# Fitting a nanobody to a putative metal-binding domain

A histidine sits in a cysteine-flanked loop, its ring able both to hydrogen-bond and to lie against nonpolar groups. Together with neighbouring helices, this loop forms the site on our target, a putative metal-binding domain-containing protein from Oxalobacteraceae.

Target sequence: MMLRKLSSALAAIFARSAAANPKIACFHCGERVRQKRVVQVVFDGVCRDVCCHGCAAILSTVEQLGQSKQYLAQKQQLD

Starting nanobody (VHH): QVQLVQSGGGLVQAGGSLRLSCAASVRLDSLLRMGWYRQAPGKQRELVADILSGGFLLYADSGKGRFTISRDNAKNTVYLQMNRLKPEDTAVYYCHADWGRYGSEEAWGQGTQVTVSS

Folding the sequences together gives this model.
């Protein structure tokens, strides 16, 4: 009984922490990071979540080169 | 420090082909991007081709359809195959790698002259 109540309290704390700061997959590389650490970049007219400034810079470069559609096509193929 | 060692290049007649190589001192999967830039005399350095993390490929319009970037992960080496070369492709070609997640962390190769004669 006590272990189940303690496990439920820990589960509630864990669920509250996850709900407050859920993990989000990087749009570019797929690495999962906490939402508060996400970097946002507009890519192909959509605000995308990425894991770091490096991935944001990559997406910005793709867009500056006019390659957004080709990038998205490749992304579908790799899935 | 990441070190990039280039090989290949040289003089070729228009219509010819060259293959450039760049060996990295680290595993390629530890990089965010690795690829090639070029700089002609009196011009700014420009991207030629890039391999992004996740295996995505970029090609600048100037070489699209003629240049192919590829990699050999076992040798930590990236290649640029350049076909149907034109005099306008004459430049110093630089290998470039970037791994900066939270700031600029990048390395450049020593440069390789490519000269395309008419």
């Amino acid at each position: 009984m006590m272990l189940r109540k303690l496990s439920s309290a820990l589960a509630a704390i864990f669920a509250r922490s996850a709900a407050a700061n859920p993990k989000i997959a990087c749009f570019h590389c797929g690495e999962r990071v906490r939402q508060k650490r996400v970097v946002q970049v507009v890519f192909d007219g959509v605000c995308r979540d990425v894991c770091c400034h490096g991935c944001a810079a990559i997406l910005s470069t793709v867009e500056q080169l006019g390659q957004s559609k080709q990038y998205l096509a490749q992304k579908q193929q790799l899935d | 420090q990441v070190q990039l060692v280039q090989s290949g290049g040289g003089l070729v007649q228009a219509g010819g082909s060259l293959r450039l190589s760049c060996a990295a001192s680290v595993r390629l999967d530890s990089l965010l991007r690795m690829g090639w830039y070029r700089q002609a005399p009196g011009k700014q350095r420009e991207l030629v081709a890039d391999i992004l993390s996740g295996g995505f490929l970029l090609y600048a319009d100037s070489g699209k359809g003629r240049f192919t970037i590829s990699r050999d992960n076992a040798k930590n080496t990236v290649y640029l195959q350049m076909n149907r070369l034109k005099p306008e492709d004459t430049a110093v070609y630089y290998c470039h790698a970037d791994w900066g997640r939270y700031g600029s962390e990048e390395a450049w190769g020593q440069g390789t002259q490519v000269t395309v004669s008419s």

Every structure and outcome here comes from computer prediction, with no laboratory measurement behind it. Numbering runs sequentially along each chain and follows no antibody scheme.

Initially, the binder's CDR2 loop lies against target His28 and helical residues from Ile58 to Leu78, while CDR1 and CDR3 approach target Gly54. Each mutant is made from, and compared with, the incumbent: the best design so far.

## G54N

Is G54N favourable or unfavourable for binding?

Prediction: Favourable. The binder's CDR2 glycine only grazes target Leu78, whereas asparagine rests against His28 and hydrogen-bonds to it and Tyr71. Its small amide seems well suited to bridging these polar rings. That apparently outweighs small losses, including binder Ser53's backbone bond to target His28. This mutant becomes the incumbent.

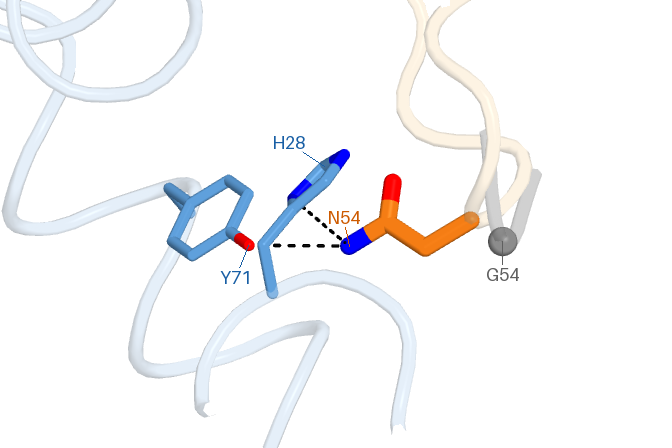
G54N beside His28 and Tyr71, with the old residue gray, the new one orange and target residues blue. Each close-up shows one of several predicted models, with close polar atoms joined by dashes; the description keeps to bonds found in a majority of the models.

## L32F, F56P and G100T

What is your call on L32F, F56P and G100T: keep, cut or indifferent?

Prediction: Cut; binding worsens sharply. No reliable pose emerges. In the incumbent, binder Leu32 and Gly100 lie by target Gly54, and binder Phe56 covers target Gln70, Tyr71 and Gln74. Proline removes that broad ring and constrains the CDR2 backbone, but the added bulk elsewhere could also be responsible.

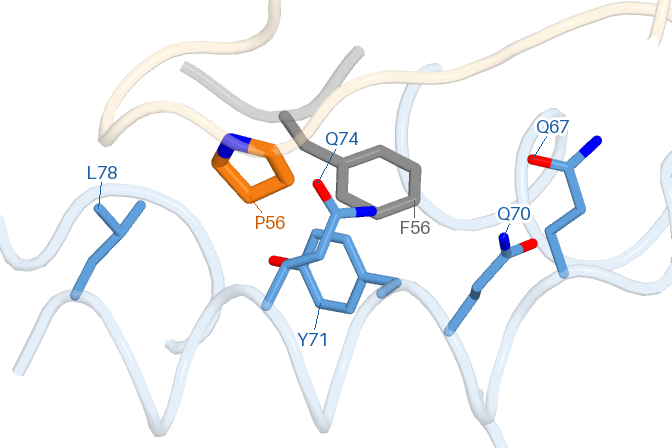
F56P with target Gln70, Tyr71 and Gln74.

## L32G

If the binder carried L32G, would it bind more strongly?

Prediction: No, it would weaken greatly. Leu32 in CDR1 sits against target Gly54, and glycine keeps no stable contact. A target glycine leaves room for close approach, and in this pose the leucine probably supplies useful nonpolar cover.

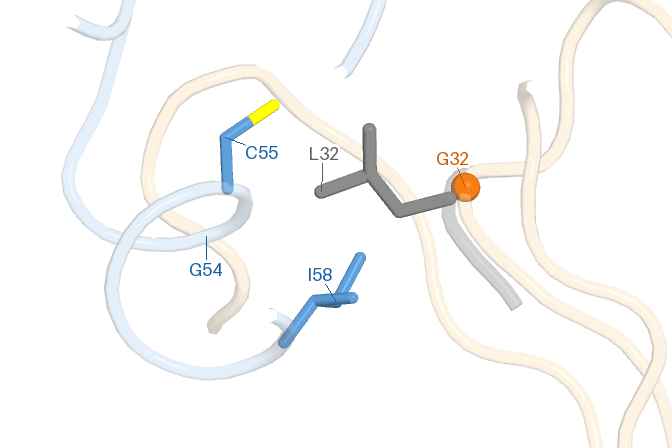
L32G near target Gly54, Cys55 and Ile58.

## L52I, F56L and R101E

Do L52I, F56L and R101E favour or hinder binding?

Prediction: They hinder it severely. The placement becomes uncertain. Binder Leu52 normally meets target His28 and Ile58, while binder Arg101 forms a salt bridge with target Glu31. Glutamate could repel that partner, although the reshaped Leu52 and the lost Phe56 ring are also suspects.

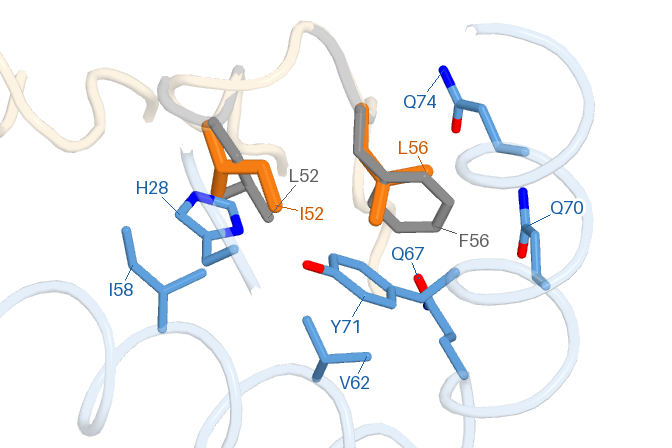
F56L and L52I among target His28, Ile58, Tyr71 and Gln74.

## R101T

Should we keep R101T, cut it, or be indifferent?

Prediction: Cut; binding worsens. Arg101 in CDR3 pairs with target Glu31, touches Cys52 and makes backbone hydrogen bonds with His53 and Gly54. Short, uncharged threonine retains only the Cys52 contact, which neighbouring binder Tyr102 loses. In this pose, arginine's reach and charge appear to steady the loop.

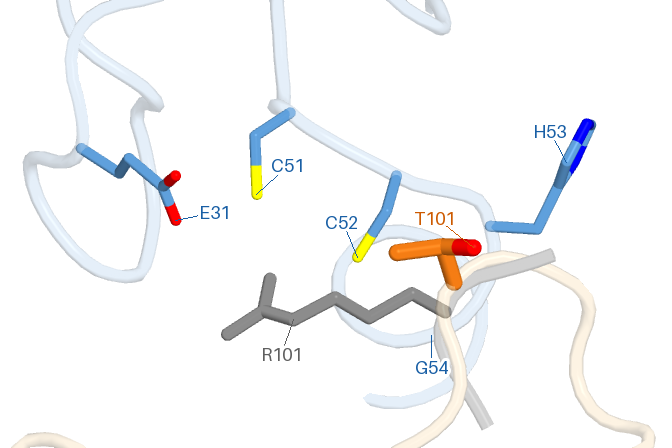
R101T with target Glu31, Cys52, His53 and Gly54.

## R33N, L52M, N54F and G100Q

Would R33N, L52M, N54F and G100Q strengthen binding?

Prediction: No, it would be far weaker. No dependable pose is found. Phenylalanine cannot reproduce binder Asn54's side-chain hydrogen bonds to target His28 and Tyr71. Binder Arg33 and Leu52, which both touch target Ile58, change too, so blame cannot be assigned.

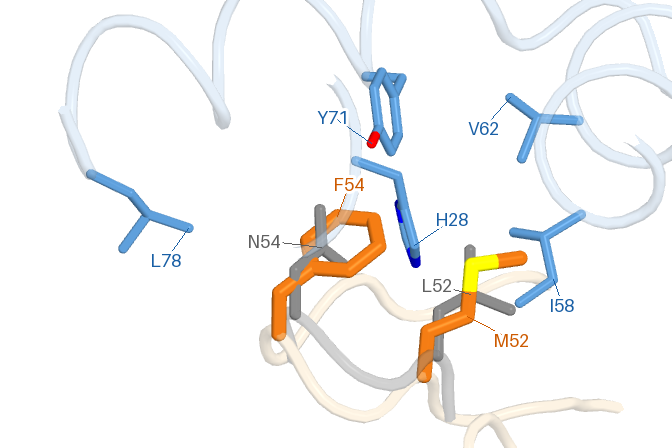
N54F and L52M laid onto the incumbent's pose, near target His28, Ile58 and Tyr71.

## R33Y, L57I and Y102G

Are R33Y, L57I and Y102G good or bad for binding?

Prediction: Very unfavourable. The mutant has no convincing placement. Binder Arg33 trades its flexible chain against target Ile58 for a rigid ring, while binder Tyr102 gives up the ring that touches target Cys52. Either might matter more than binder Leu57, which only skims target Gln67.

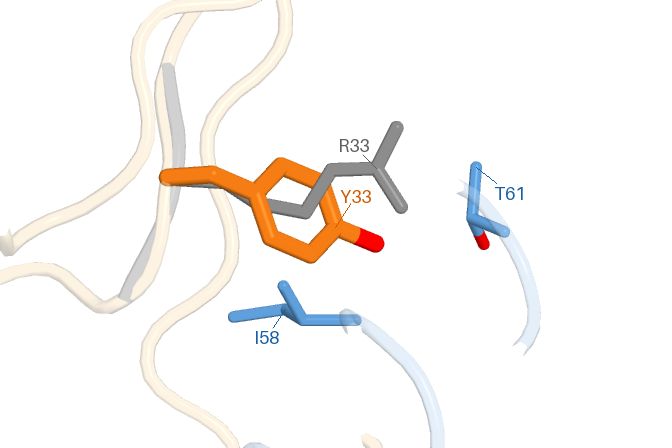
R33Y laid onto the incumbent's pose, beside target Ile58 and Thr61.

## L52I, F56L and Y102F

Keep, cut or indifferent: where do L52I, F56L and Y102F fall?

Prediction: Cut; binding drops steeply. Binder Ile52 retains target Ile58 and gains Tyr71 but leaves His28. Binder Leu56 loses target Gln70, and binder Phe102 no longer holds target Cys52. Binder Asn54 also loses its hydrogen bond to target Tyr71.

New contacts with target Thr61 and Leu65 do not compensate. Even conservative replacements can, together, apparently disturb the fit.

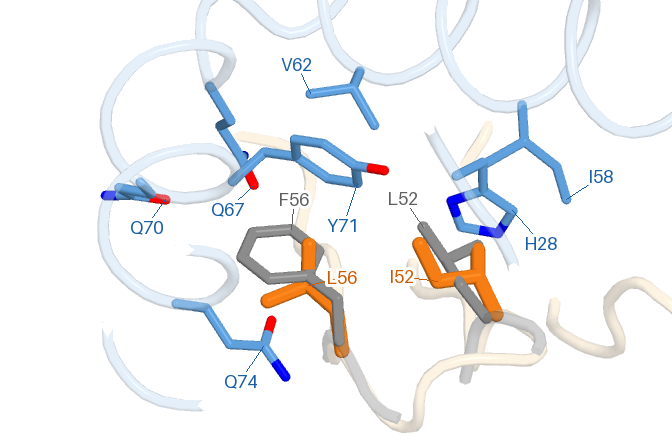
F56L and L52I with target His28, Ile58, Gln70 and Tyr71.

## L32G, L57V, D98G and R101T

With L32G, L57V, D98G and R101T, would binding get stronger?

Prediction: Yes, it would. The pose shifts. Binder Leu52 now also reaches target Val62 and Tyr71, binder Arg33 meets target Thr61, and binder Val57 hydrogen-bonds through its backbone to target Gln74. Binder Thr101 lacks the salt bridge but leans on target His53, with a backbone bond to Gly54. Binder Gly32 just brushes target Ile58, and position 98 has no lasting contact before or after.

L32G and R101T each hurt alone, so their effects depend on context. Smaller side chains may let the binder settle differently, but no single replacement earns the credit. All four pass into the new incumbent.

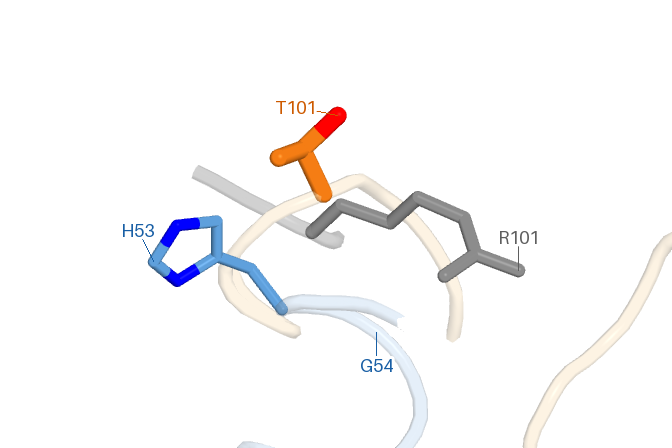
R101T near target His53 and Gly54, with the old binder laid onto the new pose.

## S104N

Is S104N a help or a hindrance to binding?

Prediction: Neither; it looks neutral. At this CDR3 position, neither serine nor asparagine holds on to the target, so the amide probably has no partner to gain. The incumbent keeps Ser104.

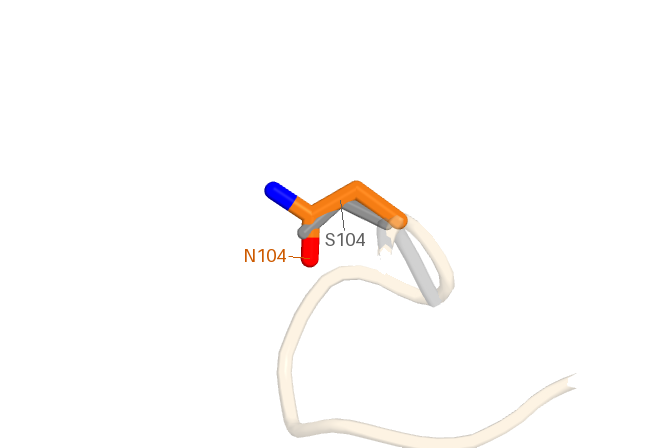
S104N, with no target residue close enough to draw.

## L52H, S53Y, F56Y and G100Y

How would you call L52H, S53Y, F56Y and G100Y: keep, cut or indifferent?

Prediction: Cut; binding is much worse. The pose cannot be trusted. Histidine brings polarity where binder Leu52 nestles among target His28, Ile58, Val62 and Tyr71. Tyrosine is also far larger than binder Ser53, which hydrogen-bonds to target His28, or binder Gly100. Crowding and mismatched polarity are both plausible.

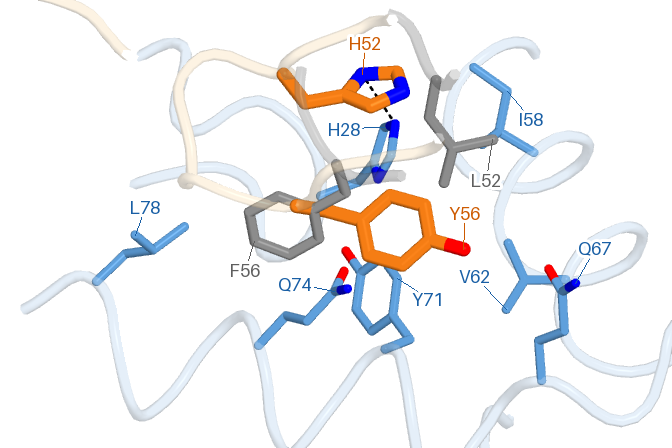
F56Y and L52H among target His28, Ile58, Val62 and Tyr71.

## R33K, D50V, L52Y and S53Y

Would a binder carrying R33K, D50V, L52Y and S53Y hold more tightly?

Prediction: No, binding would weaken markedly. No credible pose results. Tyrosines replacing binder Leu52 and Ser53 may overfill the space around target His28. Binder Arg33, against target Thr61, and binder Asp50, at the fringe of target Leu65, also change, leaving the cause unresolved.

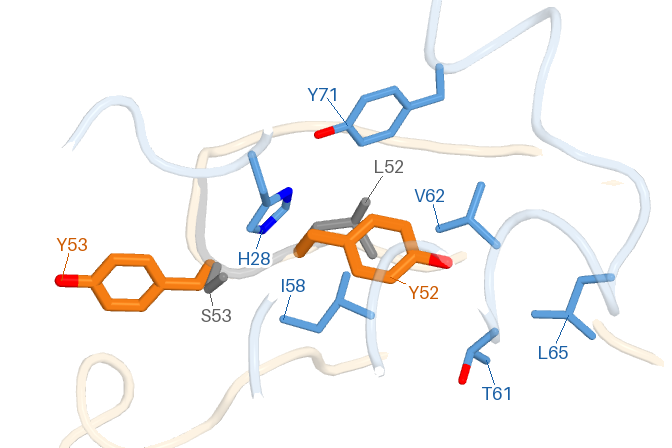
L52Y and S53Y laid onto the incumbent's pose, around target His28, Ile58 and Tyr71.

## D50N, L58G and Y102W

Are D50N, L58G and Y102W favourable or unfavourable?

Prediction: Strongly unfavourable. The binder cannot be placed reliably. Its Leu58 spans target Val62, Gln67, Gln70 and Tyr71, and glycine would strip away that nonpolar cover. Tryptophan might also fit poorly where binder Tyr102 meets target His53.

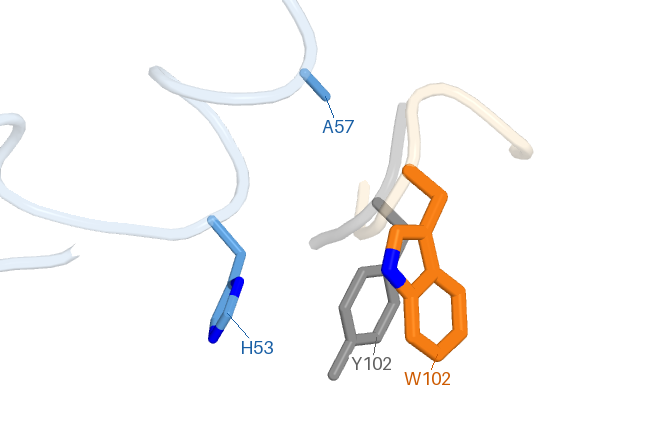
Y102W laid onto the incumbent's pose, near target His53 and Ala57.

## D50G, L58A, Y59N and Y102N

Do we keep D50G, L58A, Y59N and Y102N, cut them, or stay indifferent?

Prediction: Cut; binding deteriorates badly. The pose is unresolved. Shrinking binder Leu58 and Tyr102 plausibly removes packing around target Val62 and His53. Binder Tyr59 hydrogen-bonds to target Gln70 through its backbone, which asparagine could still do in principle, so that replacement is harder to judge.

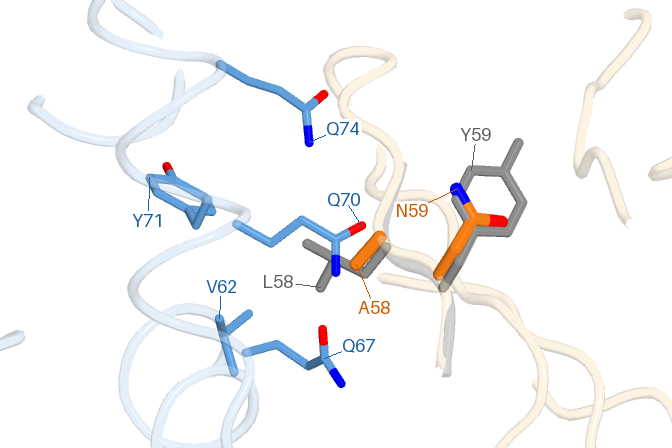
L58A and Y59N laid onto the incumbent's pose, near target Val62, Gln67, Gln70 and Tyr71.

## V57T, Y59L, G100I and Y102R

Would V57T, Y59L, G100I and Y102R make binding stronger?

Prediction: No, it would fall substantially. No clear pose emerges. Binder Val57 and Tyr59 use their backbones to reach target Gln74 and Gln70, so CDR3 offers the readier explanation. Isoleucine may crowd target Gly54, while arginine replaces the ring against target His53 with a flexible, charged chain. Neither effect is isolated.

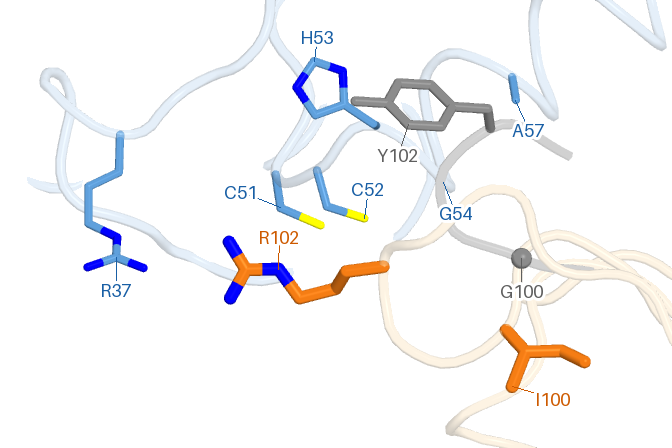
G100I and Y102R near target Cys52, His53 and Gly54.

## L31F, V57Y and S104N

Do L31F, V57Y and S104N work for or against binding?

Prediction: For it; they are favourable. Binder Tyr57 preserves valine's backbone bond to target Gln74, while binder positions 31 and 104 remain without stable target contacts. Elsewhere, binder Arg33 gains target Ile58, and framework Leu47 gains target Leu65.

The replaced residues' own contacts do not explain the improvement. S104N looks neutral alone, so the aromatics may act indirectly. All three are carried forward.

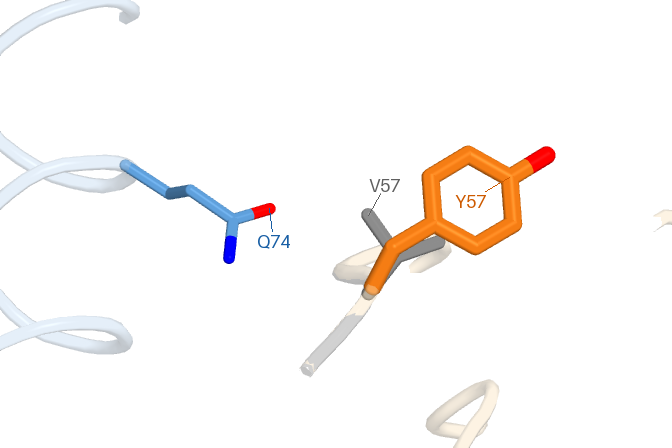
V57Y beside target Gln74.

## What the predictions favour

This last mutant is the best overall, with a confidently modelled interface and far better predicted binding than the start. It carries L31F, L32G, G54N, L57Y, D98G, R101T and S104N.

Final sequence: QVQLVQSGGGLVQAGGSLRLSCAASVRLDSFGRMGWYRQAPGKQRELVADILSNGFYLYADSGKGRFTISRDNAKNTVYLQMNRLKPEDTAVYYCHAGWGTYGNEEAWGQGTQVTVSS

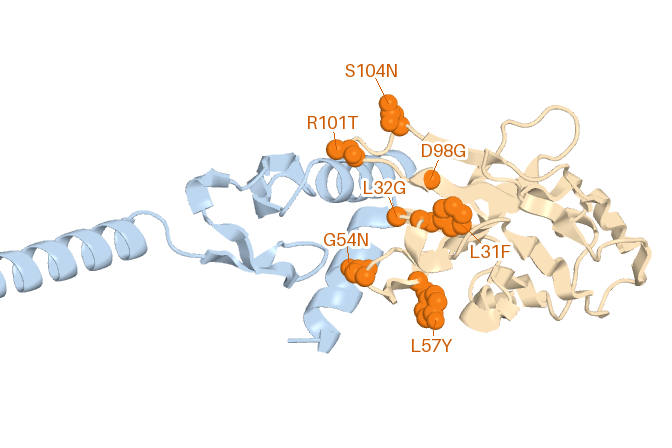
The final complex, with the target pale blue, the binder pale orange and side chains that differ from the start as orange spheres.

CDR2 carries most of the modelled interface. The predictions favour small polar side chains at target His28, supplied by binder Ser53 and Asn54. Asn54 also bonds to target Tyr71 and is the only replacement that helps when tested alone.

Along the target's helices, they favour nonpolar cover: binder Leu52 against Ile58, Val62 and Tyr71, binder Leu58 against Val62 and Gln67, and binder Phe56 across Tyr71, Gln74, Lys75 and Leu78. Binder Arg33 and Leu47 extend this to target Thr61 and Leu65. Binder positions 57 and 59 offer backbone hydrogen bonds to target Gln74 and Gln70, and position 57 accommodates several side chains.

In CDR3, the favoured arrangement keeps Gly100 small, Thr101's backbone bonded to target Gly54 and Tyr102's ring against target His53.

The predictions discourage bulk at binder positions 53, 54 and 100, and replacing Arg33, Leu52, Phe56, Leu58 or Tyr102, although these warnings all come from combined replacements. They also argue against trimming Leu32 or Arg101 alone in the earlier pose: those replacements succeed only within a combination that shifts the binder.